Scientist: What is the target?

Colleague: Methionine--tRNA ligase, the enzyme that attaches methionine to its tRNA, though this sequence may be just one domain. The site is mostly strand, with a short helical stretch, and mixes hydrophobic side chains with glutamates. Every structure and binding outcome here is a computed prediction, with no experimental measurement behind it.

Scientist: The target sequence is MPLPEINLEDFQKIDLRVGEILAVERLEGTNKLLVLQVNLGDEERTLVAGLAPYYSPEEMVGKKIIVLANLKPANIRGIKSQGMLLAADDGQGTVSFLTLNRDMPPGSKVR

The starting nanobody, numbered sequentially along its chain, is EVQLVESGGGLVQAGGSLRLSCVASGITLDDHSTAWYRQPPGNERDWVATIYKDKTVYADSVKGRFTVSRDNAKNTLYLQMNSLEPEDTATYYCWDFKNRIWGQGTLVTVSS

How do they meet?

Colleague: In the binder's CDR3, F97 lies across target A23, V24, E25, V35, L36 and Q37, with W95 alongside, and K98 reaches target E25 and E28. S33 in CDR1 hydrogen-bonds to target V24 and E25. CDR2 covers target L22, P57, E58, V61 and G62, while framework residues Y37 and W47 meet target E44 and L22, respectively.

Scientist: What happens with K55I in the binder's CDR2 and F97Y in CDR3?

Colleague: Predicted binding is greatly reduced, and the variant has no reliable pose. K55 normally rests against target V61. Isoleucine removes its charge and adds a branch, while tyrosine brings a hydroxyl to the closely fitted ring at 97. Either could be responsible.

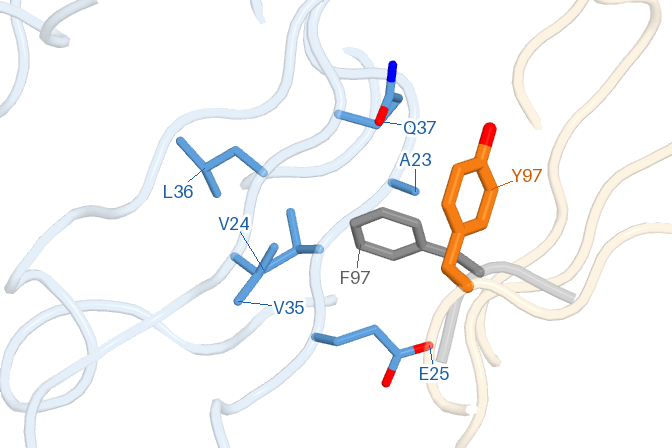
F97Y near target A23 to E25 and V35 to Q37, with the old side chain gray, the new one orange and target residues blue. Each close-up shows one of several predicted models, with close polar atoms joined by dashes; the text counts only contacts that most of the models share.

Scientist: And L29I in CDR1 with K98R in CDR3?

Colleague: That pair improves predicted binding and becomes the running best. Neither residue at 29 has a steady target contact. K98 lies against target E25 but forms its salt bridge with E28, whereas R98 both lies against E25 and pairs with it. Arginine's broad guanidinium group may suit that carboxylate, though L29I could contribute indirectly. Elsewhere, binder K53 stops packing against target E58.

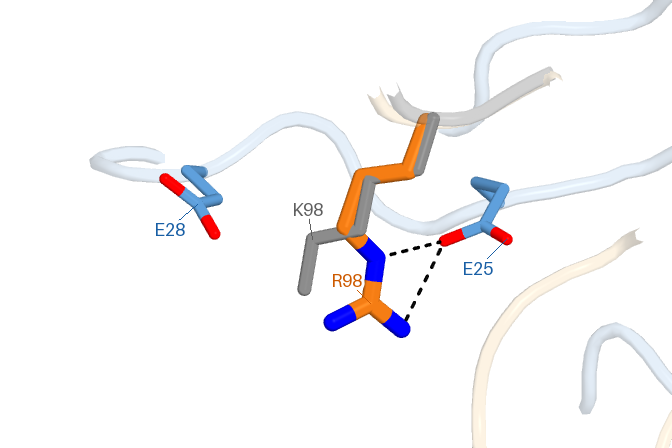
K98R beside target E25 and E28.

Scientist: What about K53R and T56E, both in CDR2?

Colleague: Predicted binding is essentially unchanged, so neither is kept. K53 already has a salt bridge to target E58, and arginine preserves it while adding some packing. Position 56 stays clear of the target. Either positive side chain seems acceptable at 53.

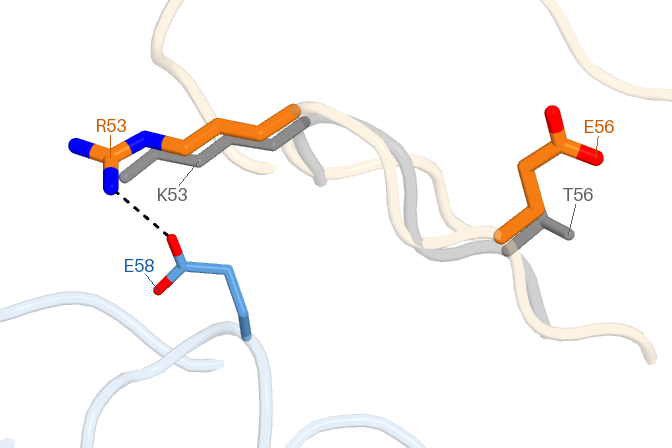
K53R and T56E, shown with target E58.

Scientist: How does S33N in CDR1 fare with R98H?

Colleague: The variant has reduced predicted binding. Asparagine keeps the hydrogen bond to target V24's backbone and touches A23, but loses serine's bonds to E25. Histidine, shorter than arginine and mostly neutral, offers E25 a hydrogen bond in place of the salt bridge. Binder W95 and F97 also lose contact with target Q37 and L36, respectively. Both substitutions loosen the hold on E25, a plausible cause.

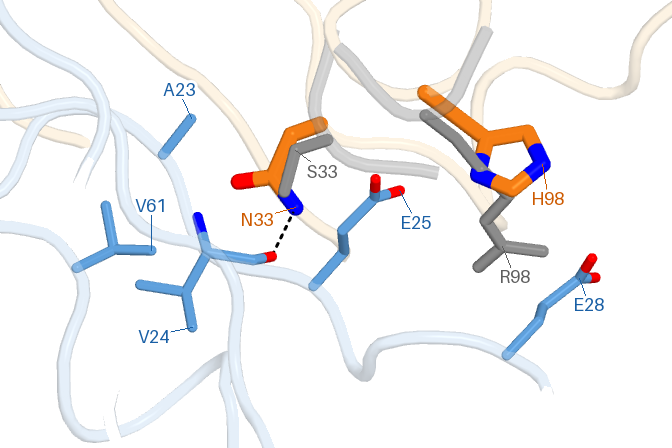
S33N and R98H with target A23, V24, E25, E28 and V61.

Scientist: What do T34M in CDR1 and D54E in CDR2 do?

Colleague: Predicted binding is improved, making this the running best, with I29 and R98 carried along. Neither position steadily touches the target before or after. Binder K53 regains its packing against target E58, so the loops may settle differently, but the contacts do not really explain the gain.

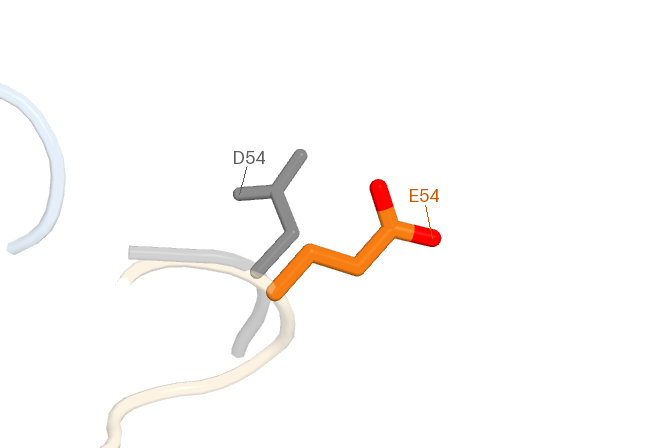
D54E, with no target residue close enough to be drawn.

Scientist: Suppose CDR3 takes R98K and N99G.

Colleague: Then predicted binding is reduced. Lysine still lies against target E25, but its salt bridge moves to E28. Position 99 has no steady contact either way, although glycine could make the loop floppier. Binder S33 gains a hydrogen bond to target V24's backbone, which evidently does not compensate.

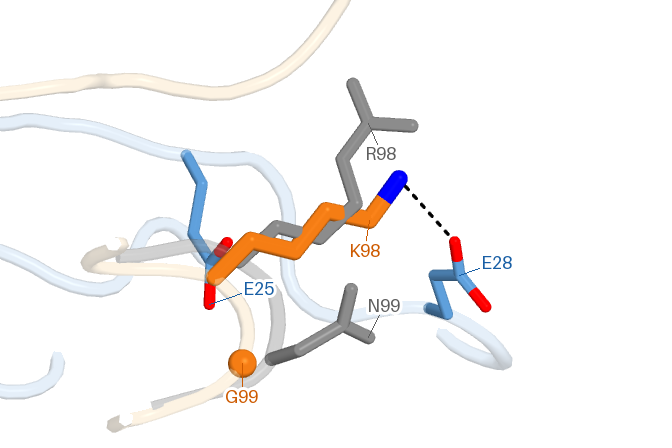
R98K and N99G with target E25 and E28.

Scientist: And R98K with V57R in CDR2?

Colleague: This brings a large reduction in predicted binding, with no dependable placement on the target. V57 normally sits against target V61 and G62, where a long, charged arginine may not fit. Since other designs with K98 still dock, position 57 is the likelier cause.

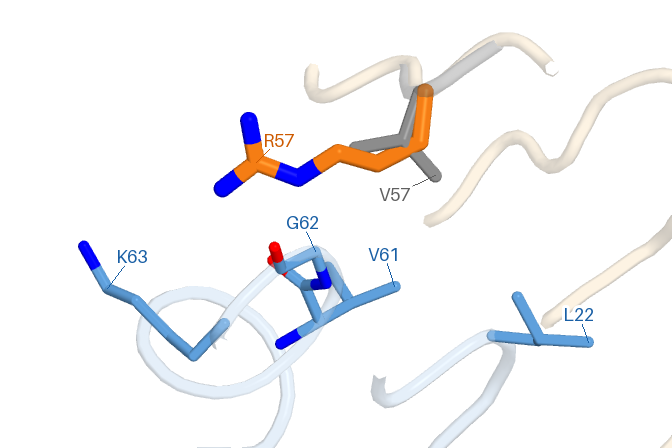
V57R near target L22, V61, G62 and K63.

Scientist: What comes of Y52H and K55D in CDR2?

Colleague: Predicted binding is sharply reduced, and no convincing complex emerges. Y52 ordinarily covers target P57 and E58, and aromatic rings pack well on proline. Histidine offers a smaller, more polar ring. Aspartate shortens the side chain that meets target V61 and brings negative charge toward an acidic area. Both could hurt.

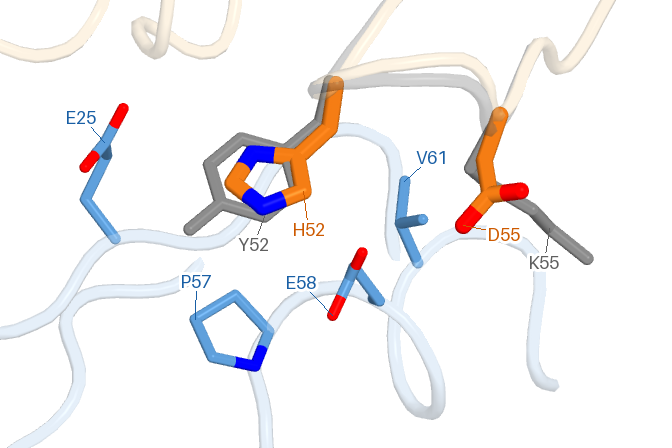
Y52H and K55D with target E25, P57, E58 and V61.

Scientist: What about two prolines, S33P and F97P?

Colleague: They greatly reduce predicted binding, leaving the pose undetermined. S33 uses its backbone to hydrogen-bond with target E25, and proline has no backbone NH to donate. At 97, proline cannot cover the strand surface as phenylalanine does. Either might also distort its loop.

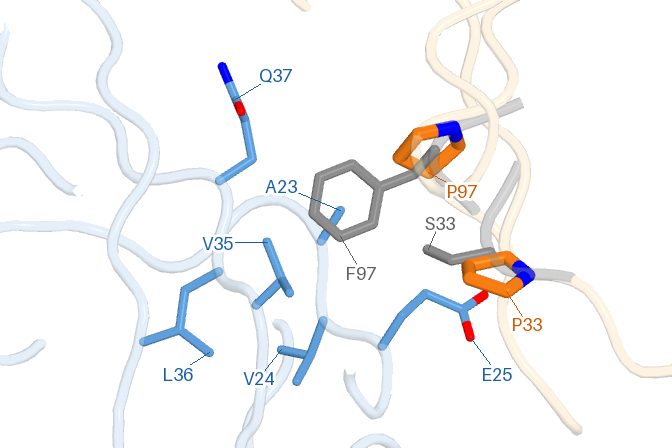
F97P and S33P near target A23 to E25 and V35 to Q37.

Scientist: How do K53D and K55W in CDR2 turn out?

Colleague: Here predicted binding is much reduced, without a trustworthy pose. Aspartate at 53 would face target E58 with a like charge, and tryptophan puts a rigid bulk where a flexible lysine meets target V61. Losing both positive charges probably suits this acidic surface poorly.

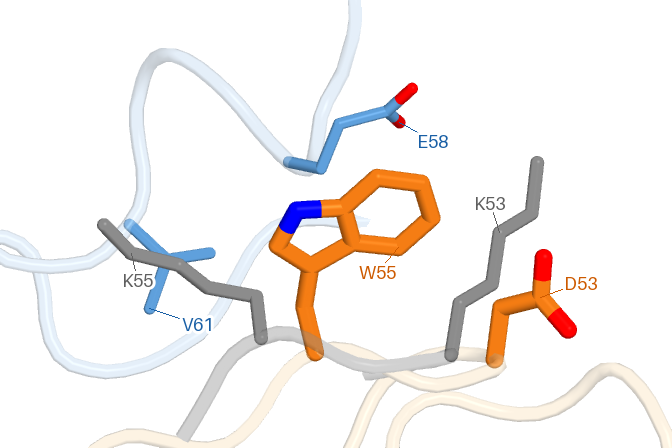
K55W and K53D with target E58 and V61.

Scientist: And S33K together with Y52N?

Colleague: The reduction in predicted binding is large, and the nanobody finds no settled position. Lysine might seem a good partner for target E25, but serine sits close against that strand and a long side chain may crowd it. Asparagine also removes the ring covering target P57 and E58, so the effects cannot be separated.

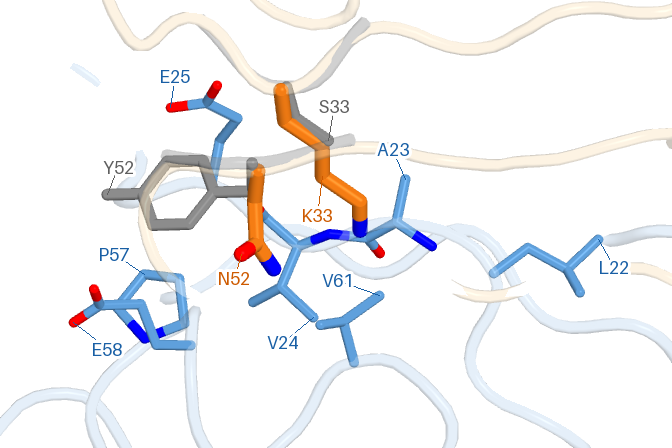
S33K and Y52N with target L22 to E25, P57, E58 and V61.

Scientist: What does Y52S with R98L give?

Colleague: Greatly reduced predicted binding, with no credible docking. Serine is too small to replace tyrosine over target P57 and E58, and leucine cannot form a salt bridge with E25. The pair presumably weakens separate parts of the interface at once.

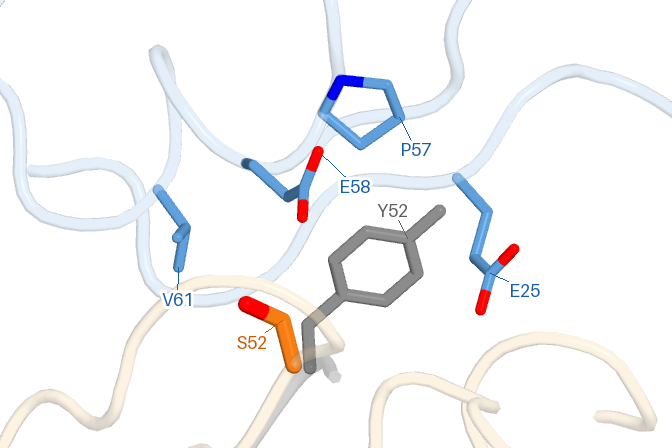
Y52S near target E25, P57, E58 and V61.

Scientist: How about S33D and Y52R?

Colleague: Predicted binding is heavily reduced, and the binding geometry is uncertain. Aspartate puts a negative charge beside target E25, where serine is neutral. Arginine could in principle pair with target E58, but gives up the aromatic ring against P57. Repulsion and lost packing are both plausible.

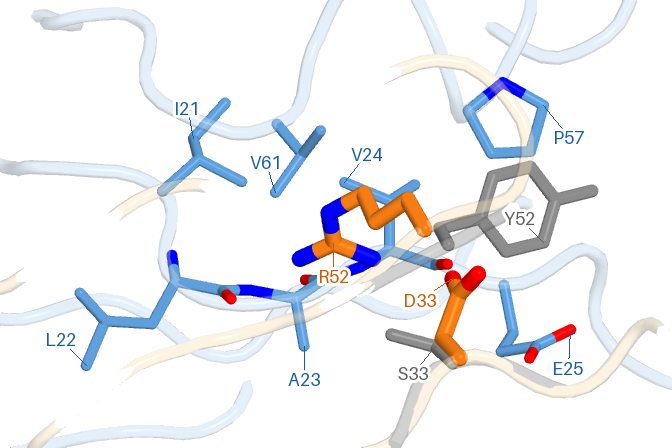
Y52R and S33D with target I21 to E25, P57 and V61.

Scientist: What is the result of D31Y in CDR1 with R98K?

Colleague: Predicted binding is reduced. Position 31 only grazes target E25, as either aspartate or tyrosine. K98 stays against E25 and this time forms salt bridges with both E25 and E28, so lost charge pairing does not explain the result. Arginine's shape may matter, or tyrosine may carry its own cost.

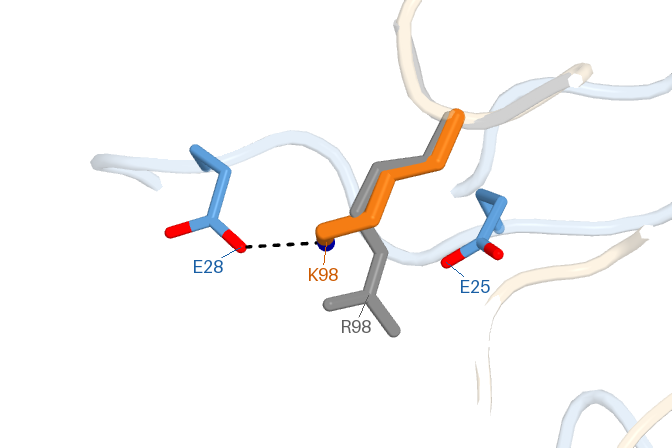
R98K next to target E25 and E28.

Scientist: And V57S with R98K?

Colleague: That variant shows a steep reduction in predicted binding and has no reliable pose. Serine takes away much of valine's nonpolar surface against target V61 and G62. Both a larger and a smaller polar replacement fare badly, suggesting a preference for a compact hydrophobic residue, though each comes paired with K98.

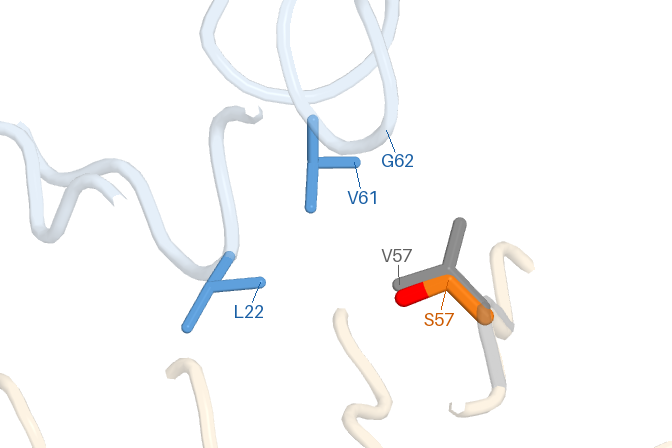
V57S near target L22, V61 and G62.

Scientist: What happens with Y52L and F97M?

Colleague: Predicted binding is greatly reduced, with no well-defined complex. Both replacements are hydrophobic, but neither supplies a flat ring, whether over target P57 and E58 or across the strands around A23 and V35. Shape seems to matter for at least one of these positions.

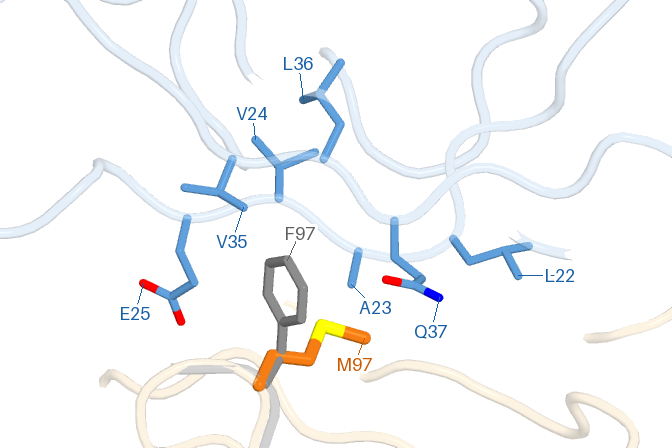
F97M near target L22 to E25 and V35 to Q37.

Scientist: How does S33T fare with R98Q?

Colleague: It is far reduced in predicted binding, and the nanobody docks differently. T33 lies against target L22 instead of bonding to E25, while Q98 merely brushes target E44. Threonine's extra methyl and glutamine's lack of charge may together release the hold on E25.

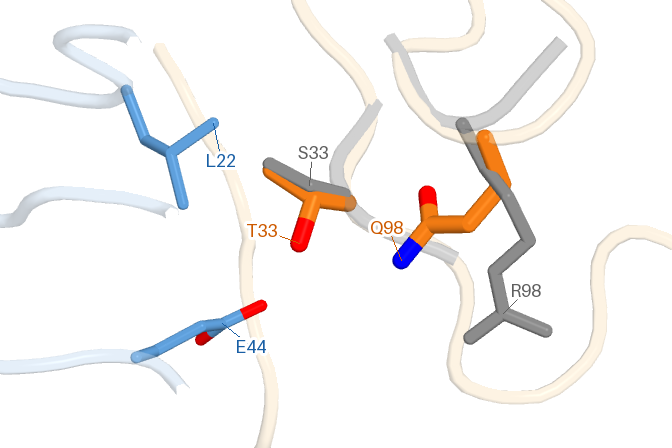
S33T and R98Q with target L22 and E44.

Scientist: What about F97M and R100S in CDR3?

Colleague: Predicted binding is strongly reduced, and the pose slides. Methionine touches target E25 and Q37 but loses A23, V24, V35 and L36. R100 only skims target V35, Q37, T46 and I79, and serine similarly skims L27, R77 and I79. Binder T50 leaves target L22 and Y37 stops packing on target E44. New contacts from binder S33, Y37 and W47, to target E25, T46 and E44 respectively, do not compensate. Losing the ring is the likelier cause, though R100S may contribute.

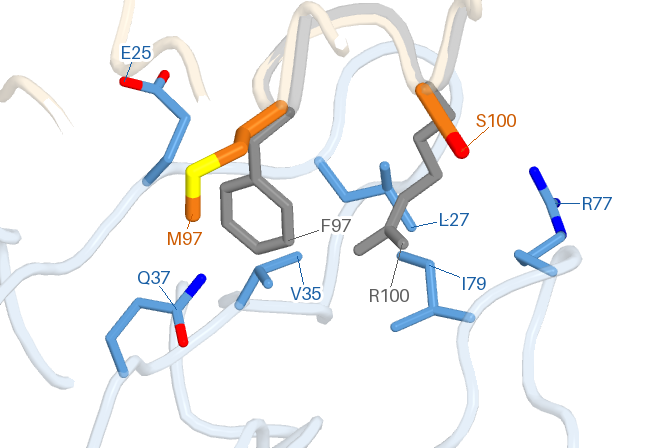
F97M and R100S with target E25, L27, V35, Q37, R77 and I79.

Scientist: Which design comes out best overall?

Colleague: The one carrying L29I, T34M, D54E and K98R. Its predicted binding is greatly improved over the start, with moderate confidence in the modelled interface. Its sequence is EVQLVESGGGLVQAGGSLRLSCVASGITIDDHSMAWYRQPPGNERDWVATIYKEKTVYADSVKGRFTVSRDNAKNTLYLQMNSLEPEDTATYYCWDFRNRIWGQGTLVTVSS

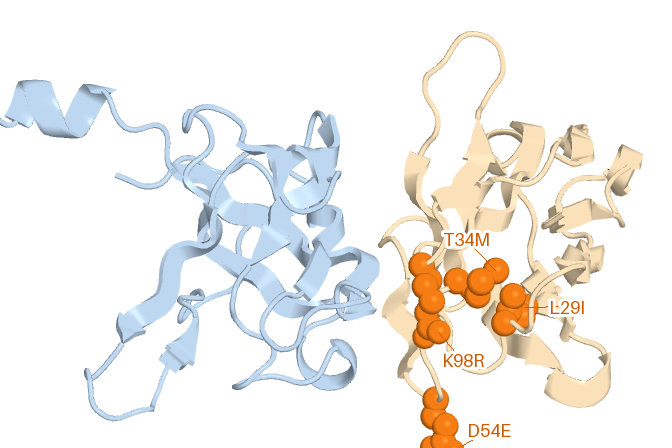
The final complex, with the target pale blue, the binder pale orange and side chains that differ from the start as orange spheres.

Scientist: So what does this target want from a binder?

Colleague: The predictions favor phenylalanine at binder position 97, spanning target A23 to E25 and V35 to Q37, and tyrosine at 52 over target P57 and E58. Target E25 is best served by a small serine at 33 and arginine at 98. In CDR2 they favor lysine or arginine at 53 facing target E58, with lysine at 55 and compact valine at 57 against target V61. Binder Y37, W47, T50 and W95 support the interface, but their alternatives are untested. I29, M34 and E54 accompany the predicted gains without steady target contacts.

The predictions argue against replacing the rings at 52 and 97, enlarging 33, making 57 polar, removing the charge at 98, or placing acids at 33, 53 or 55. Because substitutions come in pairs, each single-position preference remains an inference.